# Nanobody replacements against a HicA-family toxin

The target was a HicA-family addiction module toxin, the toxic partner of a bacterial toxin–antitoxin pair. The binding site spanned helices, strands and neighbouring loops.

Target sequence: MSSVDYSRLRSLAARRLIRALLDEGFLFVRQRGSHRRYAHPDGRRVTVPFTRSGETFAAGTLKSIIELQAKWSGEDLQRMGLL

Starting nanobody (VHH): QLQLVESGGGLVQAGGSMRLSCAASGSVRYYATGWHRQAPGKQRELVAAIGYRRASYDDSVKGRFTISRDNTKNTVYLQMNSLKVEDTAVYYCARTGAVLESELYWGQGTQVTVSS

Computed backbone of the complex, before any changes:
């Protein structure tokens, strides 16, 4: 599957996304306000909008996190159990 | 309170090998741990990380460094092979808190010096 159906991911809680980042080798760097930053040794950086409530994401925000920042494919998402 | 203690650093000839240990006072299972290094006059940089399922590396160490975890000893290791003078730095391990916590826990650092 060459594209990800982000409508299926709109219920993805921030908690699950953050766990996936940590499982894939990203480390927490810092949080400023509602923005958490994670860094991967290969230079990728991901900023997750997050408060304490385990919120979900707007589709555009989630697409940016997954495709532009984390650079995950649909196959990666299936392997991580997110799809 | 979580304690992280690095060990294994020292002096080594270029081309040599060294293994660093990061002993945690609690479990390392289900947590992400990273090795950072700080060379003189430079900022601390993340060079290797291990999450629950995957290890990852900066390009400058890929193929030479291996991060691993022994859950029974609550220890994360960094095996460093084919060492270069440019690898000289203080090496720090860091571990995340719980998934929703916004803290990193740092060890004290261990010096690695690679001589030509």
């Amino acid at each position: 599957m060459s594209s990800v159906d982000y409508s299926r991911l709109r219920s993805l809680a921030a908690r699950r996304l953050i766990r996936a980042l940590l499982d894939e080798g990203f480390l927490f760097v810092r949080q400023r306000g509602s923005h958490r930053r994670y860094a991967h040794p290969d230079g990728r950086r991901v900023t997750v909008p997050f408060t304490r409530s385990g919120e979900t994401f707007a589709a555009g925000t989630l697409k940016s996190i997954i495709e532009l920042q984390a650079k995950w494919s649909g196959e990666d998402l299936q392997r991580m159990g997110l799809l | 309170q979580l304690q992280l203690v690095e060990s294994g650093g020292g002096l080594v000839q270029a081309g040599g090998s060294m293994r660093l240990s990061c002993a945690a006072s609690g479990s390392v299972r289900y947590y992400a741990t990273g090795w950072h290094r700080q060379a003189p006059g430079k900022q601390r940089e993340l060079v290797a990380a291990i999450g629950y399922r995957r290890a990852s590396y900066d390009d400058s160490v890929k193929g030479r460094f291996t991060i691993s975890r022994d859950n029974t000893k609550n220890t994360v290791y960094l095996q460093m092979n084919s060492l270069k003078v440019e690898d000289t730095a203080v090496y720090y391990c860091a571990r995340t808190g719980a998934v929703l916590e916004s803290e990193l826990y740092w060890g004290q650092g261990t010096q690695v010096t690679v001589s030509s």

All structures and outcomes here were computed, and none was measured in an experiment. Residues were numbered sequentially along each chain, without an antibody numbering scheme.

In the starting model, the binder's CDR1 loop met target Arg19 and Leu22. CDR2 and framework Leu46 covered a patch that included target Asp23, Glu24, Leu27, His40 and Pro41. CDR3 reached from the helix bearing target Arg15 and Ile18 to the strands bearing Phe28 and Arg36. Each candidate was built on and compared with the template, the best design up to that point.

## Candidate 1: T96W and L104Y

With T96W and L104Y, both in CDR3, the nanobody greatly underperformed the starting template in silico. Binder Thr96 had rested on target Leu27, and binder Leu104 on target Phe28, but the variant could not be placed reliably. The larger aromatic side chains may have crowded this strand, although neither was tested alone.

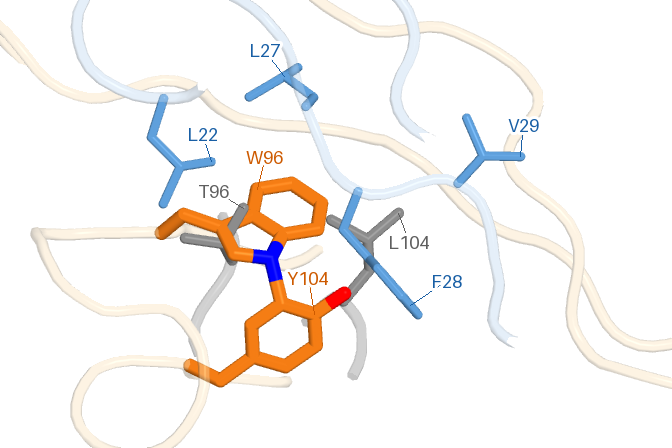
T96W and L104Y, with old side chains in gray, new ones in orange, and target Leu22, Leu27, Phe28 and Val29 in blue. These views use one predicted model apiece and draw its polar contacts as dashes; the text counts only contacts that most of the models share.

## Candidate 2: G34Y and R54K

The replacements G34Y and R54K were predicted to be very harmful together. Binder Gly34 in CDR1 had grazed target Leu27, while binder Arg54 in CDR2 had formed a salt bridge with target Glu24. No dependable complex emerged. Since lysine preserves the positive charge, the likelier problem was a ring where there had been no side chain.

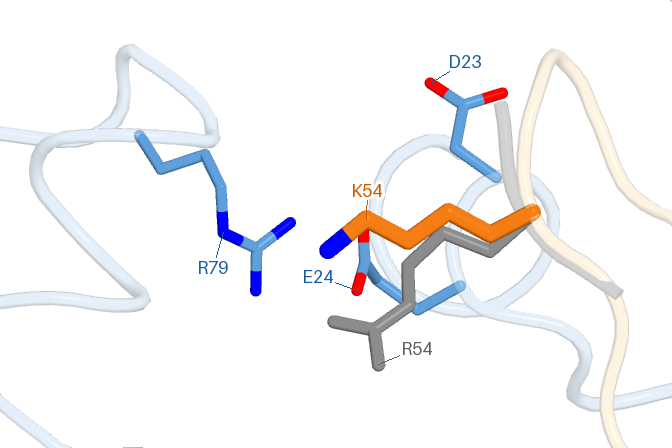
R54K, with the variant laid onto the template's pose, near target Asp23, Glu24 and Arg79.

## Candidate 3: Y57L and A98G

Combining Y57L in CDR2 with A98G in CDR3 gave a candidate that far outperformed the template in silico and took its place. Binder Tyr57 had brushed target Pro41 and Asp42, and leucine brushed only Pro41. Neither residue at binder position 98 made a lasting contact. Elsewhere, binder Arg53 settled against target Asp23 and gained a salt bridge with it. This suggested an indirect benefit from loop adjustment, which could not be assigned to either replacement.

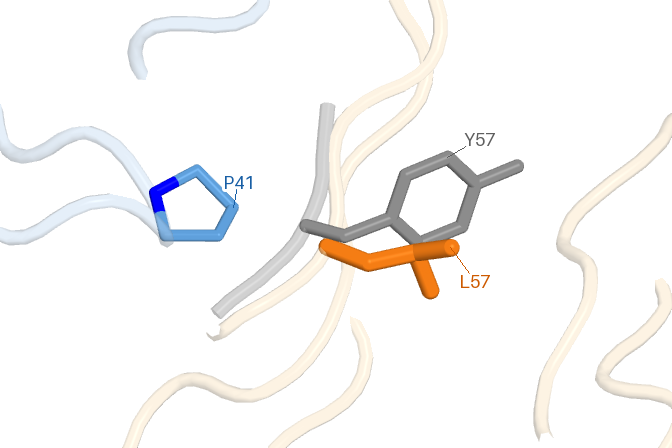
Y57L beside target Pro41.

## Candidate 4: R54K and L57I

The CDR2 pair R54K and L57I underperformed in silico. Like arginine, binder Lys54 formed a backbone hydrogen bond with target Asp23 and a salt bridge with Glu24, close to the target's positively charged Arg79. Binder Ile57 kept the faint touch on target Pro41. These unchanged contacts did not explain the decline.

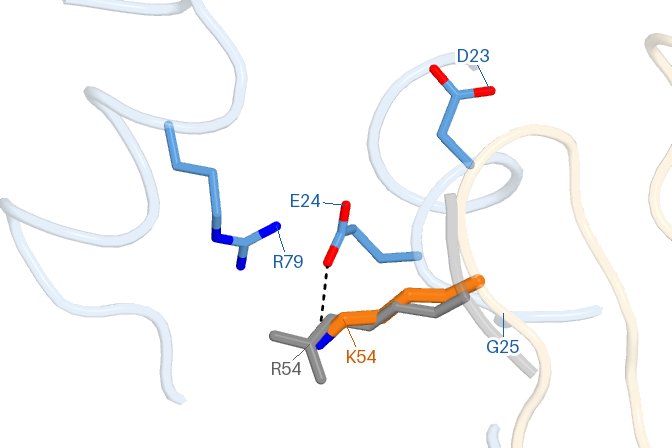
R54K with target Asp23, Glu24, Gly25 and Arg79.

## Candidate 5: S56V and L100V

Introducing S56V and L100V was predicted to be strongly harmful. In CDR2, binder Val56 still lay against target His40 and Pro41 but lost serine's hydrogen bond to His40. In CDR3, binder Val100 kept the backbone hydrogen bond to target Arg36 and added packing against Arg15, Phe50 and Ser53. Losing the serine hydroxyl may have outweighed that packing, though the two effects were not separated.

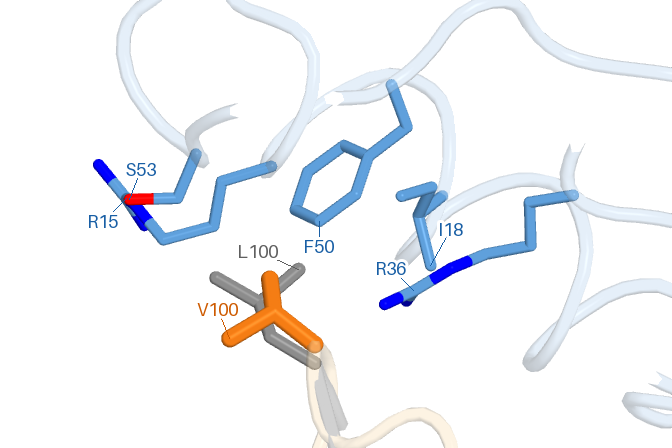
L100V among target Arg15, Ile18, Arg36, Phe50 and Ser53.

## Candidate 6: Y30E and L57M

The candidate carrying Y30E and L57M underperformed in silico. The backbone of binder Tyr30, in CDR1, had hydrogen-bonded to target Arg19, whereas glutamate held no stable contact despite its complementary charge. Binder Met57 only skimmed target Pro41 and Asp42. Binder Arg53 also lost its backbone bond to target Asp23, and binder Ser102 its packing on target Phe28, suggesting a wider loosening.

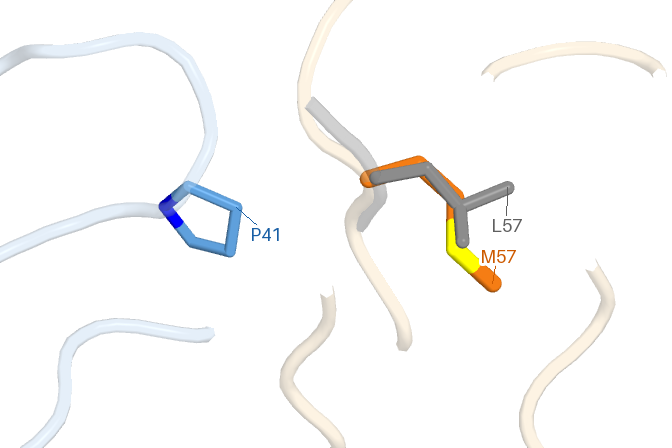
L57M next to target Pro41.

## Candidate 7: A32G and T33I

In CDR1, A32G and T33I together underperformed by a wide margin in silico. Binder Ala32 had leaned on target Leu22, but glycine, lacking the methyl group, only grazed Leu27. Binder position 33 remained a marginal contact. Target Asp23 lost its packing with binder Tyr52, along with its backbone bond and salt bridge to binder Arg53, so CDR1 may have helped to position CDR2.

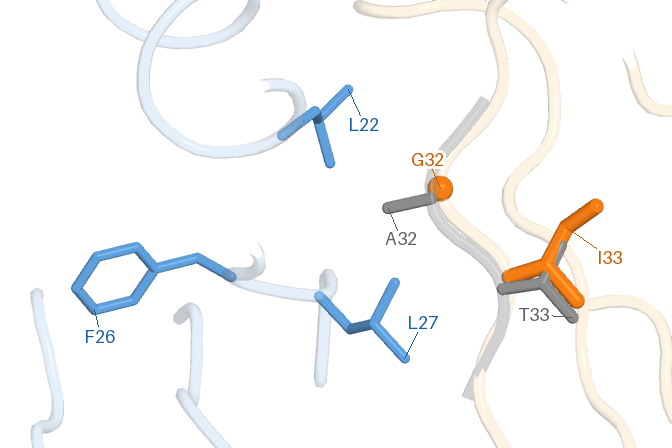
A32G and T33I near target Leu22, Phe26 and Leu27.

## Candidate 8: G34L

On its own, G34L was predicted to be highly harmful. Binder Gly34 had sat just within reach of target Leu27, and with leucine there the nanobody had no trustworthy placement. Tyrosine at this position had accompanied the same result in candidate 2, consistent with a space too tight for a bulky side chain.

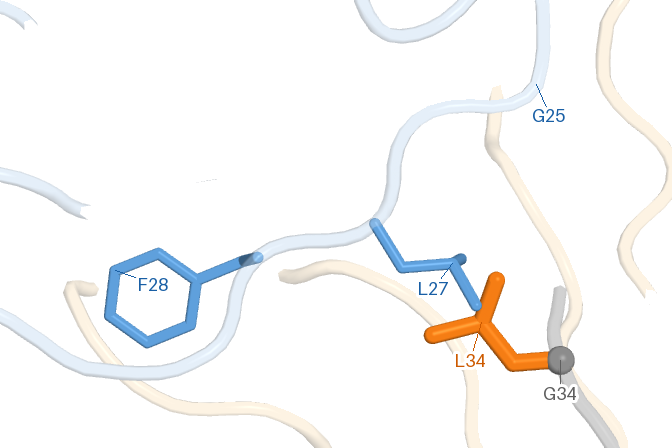
G34L, with the variant laid onto the template's pose, near target Gly25, Leu27 and Phe28.

## Candidate 9: L57Y and S102D

Pairing L57Y with S102D was predicted to be harmful. The restored binder Tyr57 again touched target Pro41 and Asp42 lightly. In CDR3, binder Ser102 had lain against target Phe28 and Gln31, while aspartate kept only Phe28. A carboxylate may have been poorly suited to that aromatic neighbour, but the return to tyrosine could also have contributed.

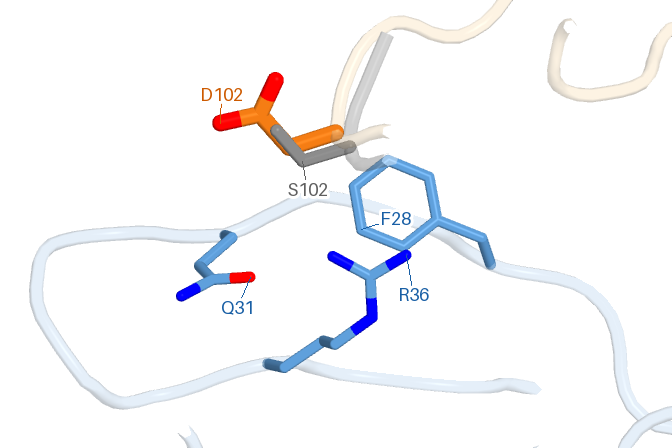
S102D with target Phe28, Gln31 and Arg36.

## Candidate 10: Y30G and S102P

With Y30G and S102P, the binder underperformed the template in silico. Binder Gly30 retained the backbone bond to target Arg19. Binder Pro102 added target Arg36 to the existing contacts with Phe28 and Gln31, while binder Leu104 came away from target Phe28. Glycine may have made CDR1 too flexible, but this pair alone could not locate the cost.

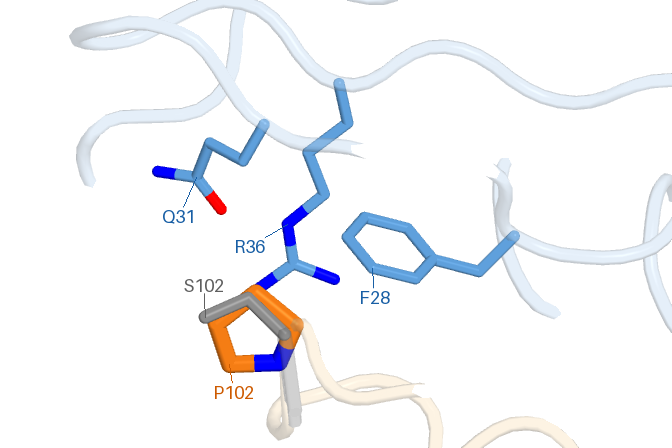
S102P beside target Phe28, Gln31 and Arg36.

## Candidate 11: L57I and D58Y

The adjacent CDR2 replacements L57I and D58Y badly underperformed in silico. Binder Ile57 stayed at the fringe of target Pro41, while binder Tyr58 pressed against that proline more fully than aspartate had. However, binder Leu46 lost its packing with target His40, and target Asp23 lost both its packing with binder Tyr52 and its backbone bond to binder Arg54. The local gain apparently came at the expense of the surrounding fit.

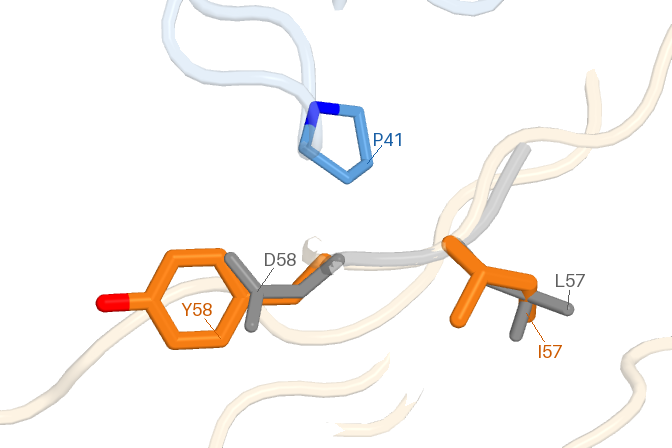
D58Y and L57I around target Pro41.

## Candidate 12: L104Q

The single replacement L104Q was predicted to be severely harmful. Like leucine, binder Gln104 lay against target Phe28, and it added a hydrogen bond to that residue's backbone. An amide must shed water to enter an interface, and the new bond may not have repaid that cost. Leucine's nonpolar surface seemed the better match.

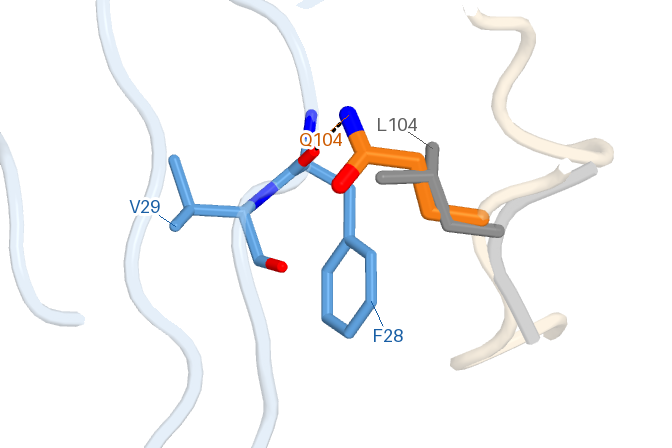
L104Q next to target Phe28 and Val29.

## Candidate 13: L100N and E101Q

Together, L100N and E101Q in CDR3 were predicted to be helpful, and both entered the template. Binder Leu100 had made a backbone bond to target Arg36, whereas asparagine only brushed Arg36, Phe50 and Ser53. Binder position 101 touched target Arg36 faintly before and after. Binder Tyr52 gained a backbone bond to target Asp23, while binder Leu46 and Leu104 lost their packing on target Leu27 and Phe28, respectively. This mixed exchange did not clearly explain the improvement.

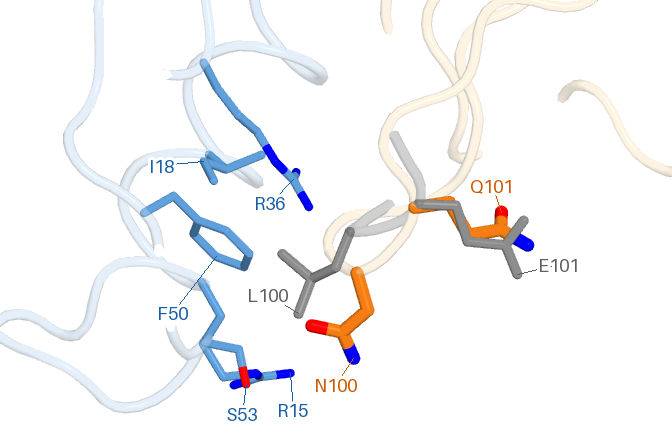
L100N and E101Q among target Arg15, Ile18, Arg36, Phe50 and Ser53.

## Candidate 14: Y30L and E103D

The combination of Y30L and E103D underperformed heavily in silico. Binder Leu30 lost the backbone bond to target Arg19, while binder Asp103, like glutamate, scarcely reached target Phe28. Other contacts shifted: binder Tyr31 gained target Leu22, for example, but binder Tyr52 lost its backbone bond to target Asp23. A rearranged CDR1 was a plausible, unproven cause.

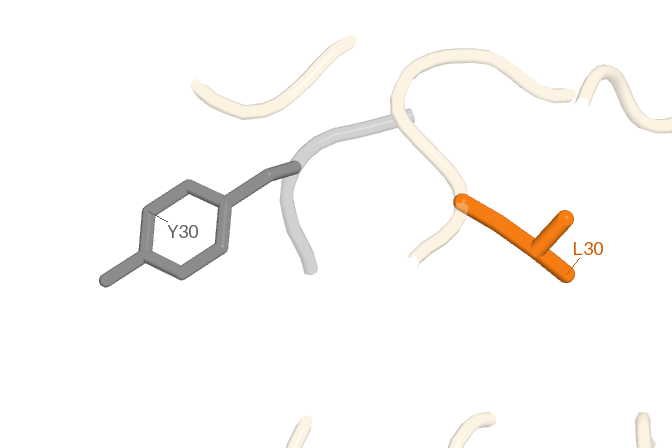
Y30L, with the old binder laid onto the new pose and no target residue close enough to be drawn.

## Candidate 15: Y30R and T96V

A strongly harmful effect was predicted for Y30R with T96V. Binder Tyr30 had bonded through its backbone to target Arg19, and binder Thr96 had nestled against target Leu22 and Phe28. The variant's position on the target was uncertain. The new arginine may have been repelled by target Arg19, and valine, though similar in shape to threonine, lacked its hydroxyl.

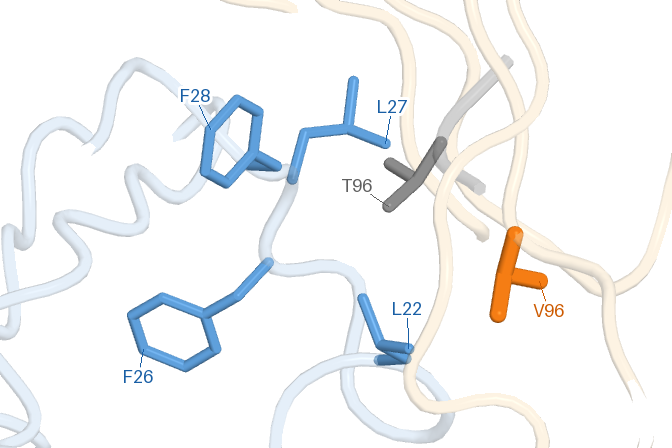
T96V with target Leu22, Phe26, Leu27 and Phe28.

## Candidate 16: Y30F and T96K

Carrying Y30F and T96K, this candidate greatly underperformed in silico. It sat differently on the target, and binder Phe30 had no persistent contact. Binder Lys96 exchanged threonine's packing on target Leu22 and Phe28 for a hydrogen bond to the Leu22 backbone and contact with Leu27. A long, charged side chain may not have fitted the original arrangement, although Y30F could have shared the responsibility.

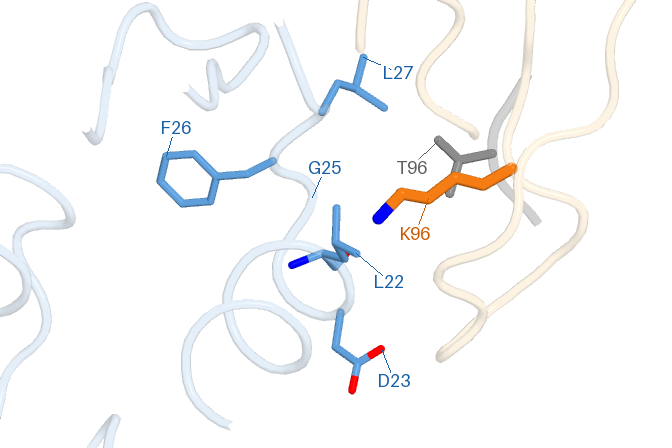
T96K, with the old binder laid onto the new pose, near target Leu22, Asp23, Gly25, Phe26 and Leu27.

## Candidate 17: Y52V and V99Q

Y52V in CDR2 and V99Q in CDR3 were jointly predicted to be very harmful. Binder Tyr52 had engaged target Asp23 through packing and a backbone bond. Binder Val99 had fitted against target Arg15, Ile18 and Arg19, with its backbone bonded to Arg36. Changing both left no credible complex. Glutamine was probably a poor partner for isoleucine and the aliphatic stems of the arginines, but its effect was not isolated.

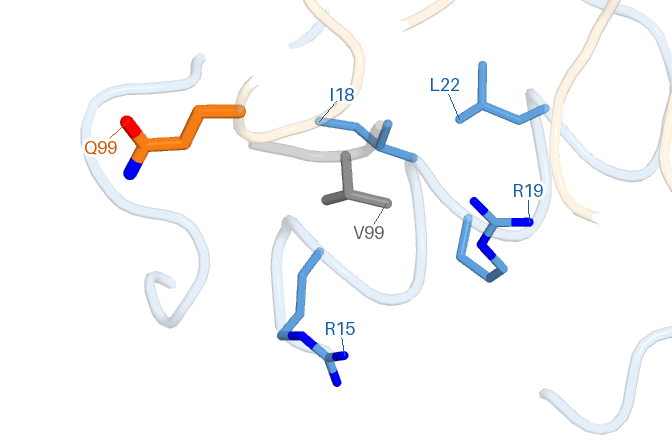
V99Q, with the variant laid onto the template's pose, near target Arg15, Ile18, Arg19 and Leu22.

## Candidate 18: S102P

S102P alone outperformed the template in silico and was carried forward. Binder Ser102 had rested only on target Phe28 in this background, whereas proline also reached Gln31 and Arg36. Its ring probably supplied packing surface and may have stiffened CDR3. This pointed to Y30G as the liability in candidate 10, although the templates differed.

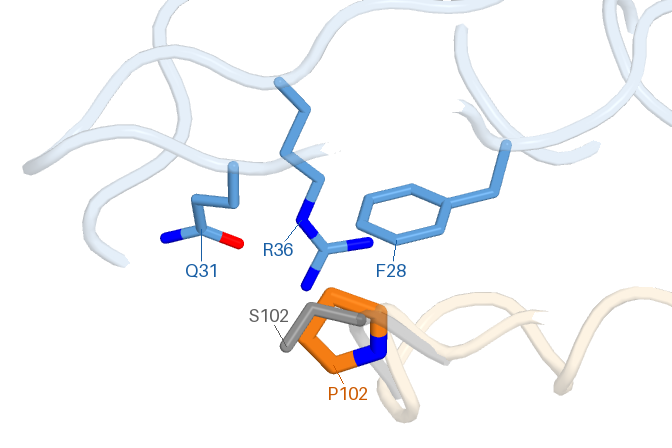
S102P with target Phe28, Gln31 and Arg36.

## Candidate 19: T33N and P102S

The pair T33N and P102S underperformed sharply in silico. Binder Asn33, like threonine, made only glancing contact with target Leu27. Binder Ser102 kept target Phe28 and Gln31 but lost Arg36. The decline exceeded the earlier gain from proline, suggesting an added cost from T33N that its contacts did not reveal.

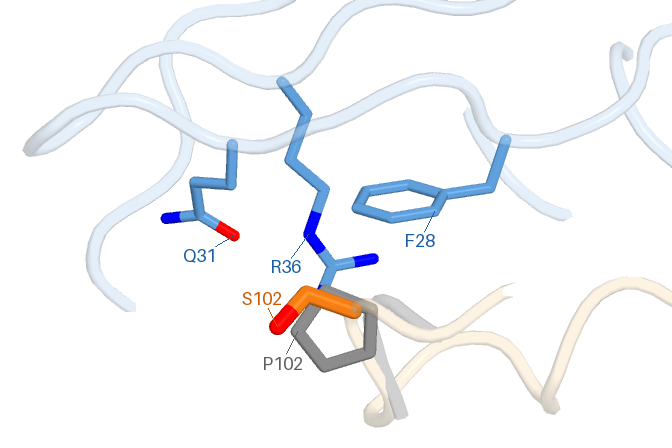
P102S beside target Phe28, Gln31 and Arg36.

## The resulting design

Candidate 18 was the best overall and far outperformed the starting nanobody in silico. It carried Y57L, A98G, L100N, E101Q and S102P, and its interface was predicted with confidence.

Final sequence: QLQLVESGGGLVQAGGSMRLSCAASGSVRYYATGWHRQAPGKQRELVAAIGYRRASLDDSVKGRFTISRDNTKNTVYLQMNSLKVEDTAVYYCARTGGVNQPELYWGQGTQVTVSS

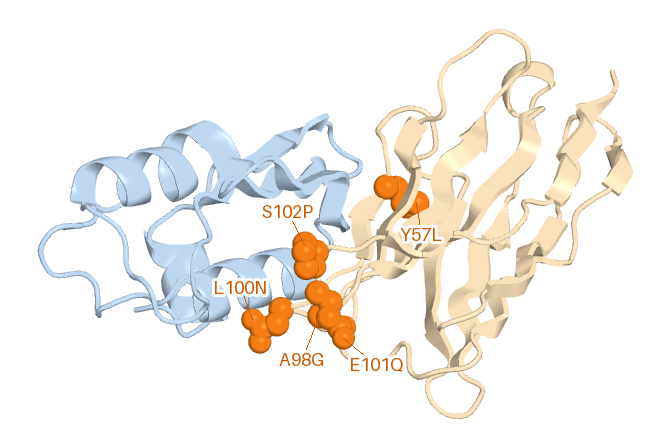
The whole final complex, with the target in pale blue, the binder in pale orange and side chains that differ from the start as orange spheres.

## What this target wanted from a binder

The predictions favored a CDR2 held against the target's acidic Asp23 and Glu24. Binder Tyr52, Arg53 and Arg54 supplied backbone hydrogen bonds, and the arginines added salt bridges. Nearby, a small hydroxyl-bearing residue at binder position 56 suited target His40, while binder Leu46 and Ala49 offered nonpolar surface to target Pro41.

Compact side chains were favored over the hydrophobic patches: binder Ala32 and Thr96 against target Leu22 and Leu27, and binder Val99 against target Ile18 and the neighbouring arginines. These preferences rested on modelled contacts and paired replacements. Single replacements gave firmer support for binder Pro102 against target Phe28, Gln31 and Arg36, for glycine over leucine at binder position 34, and for leucine over glutamine at 104.

On the binder, the predictions disfavored bulk at position 34, and every candidate that replaced Tyr30, Thr33 or Thr96 underperformed, though always alongside another change. An extra local contact was no guarantee of stronger predicted binding, and several candidates that underperformed had loosened the hold of CDR2 on target Asp23.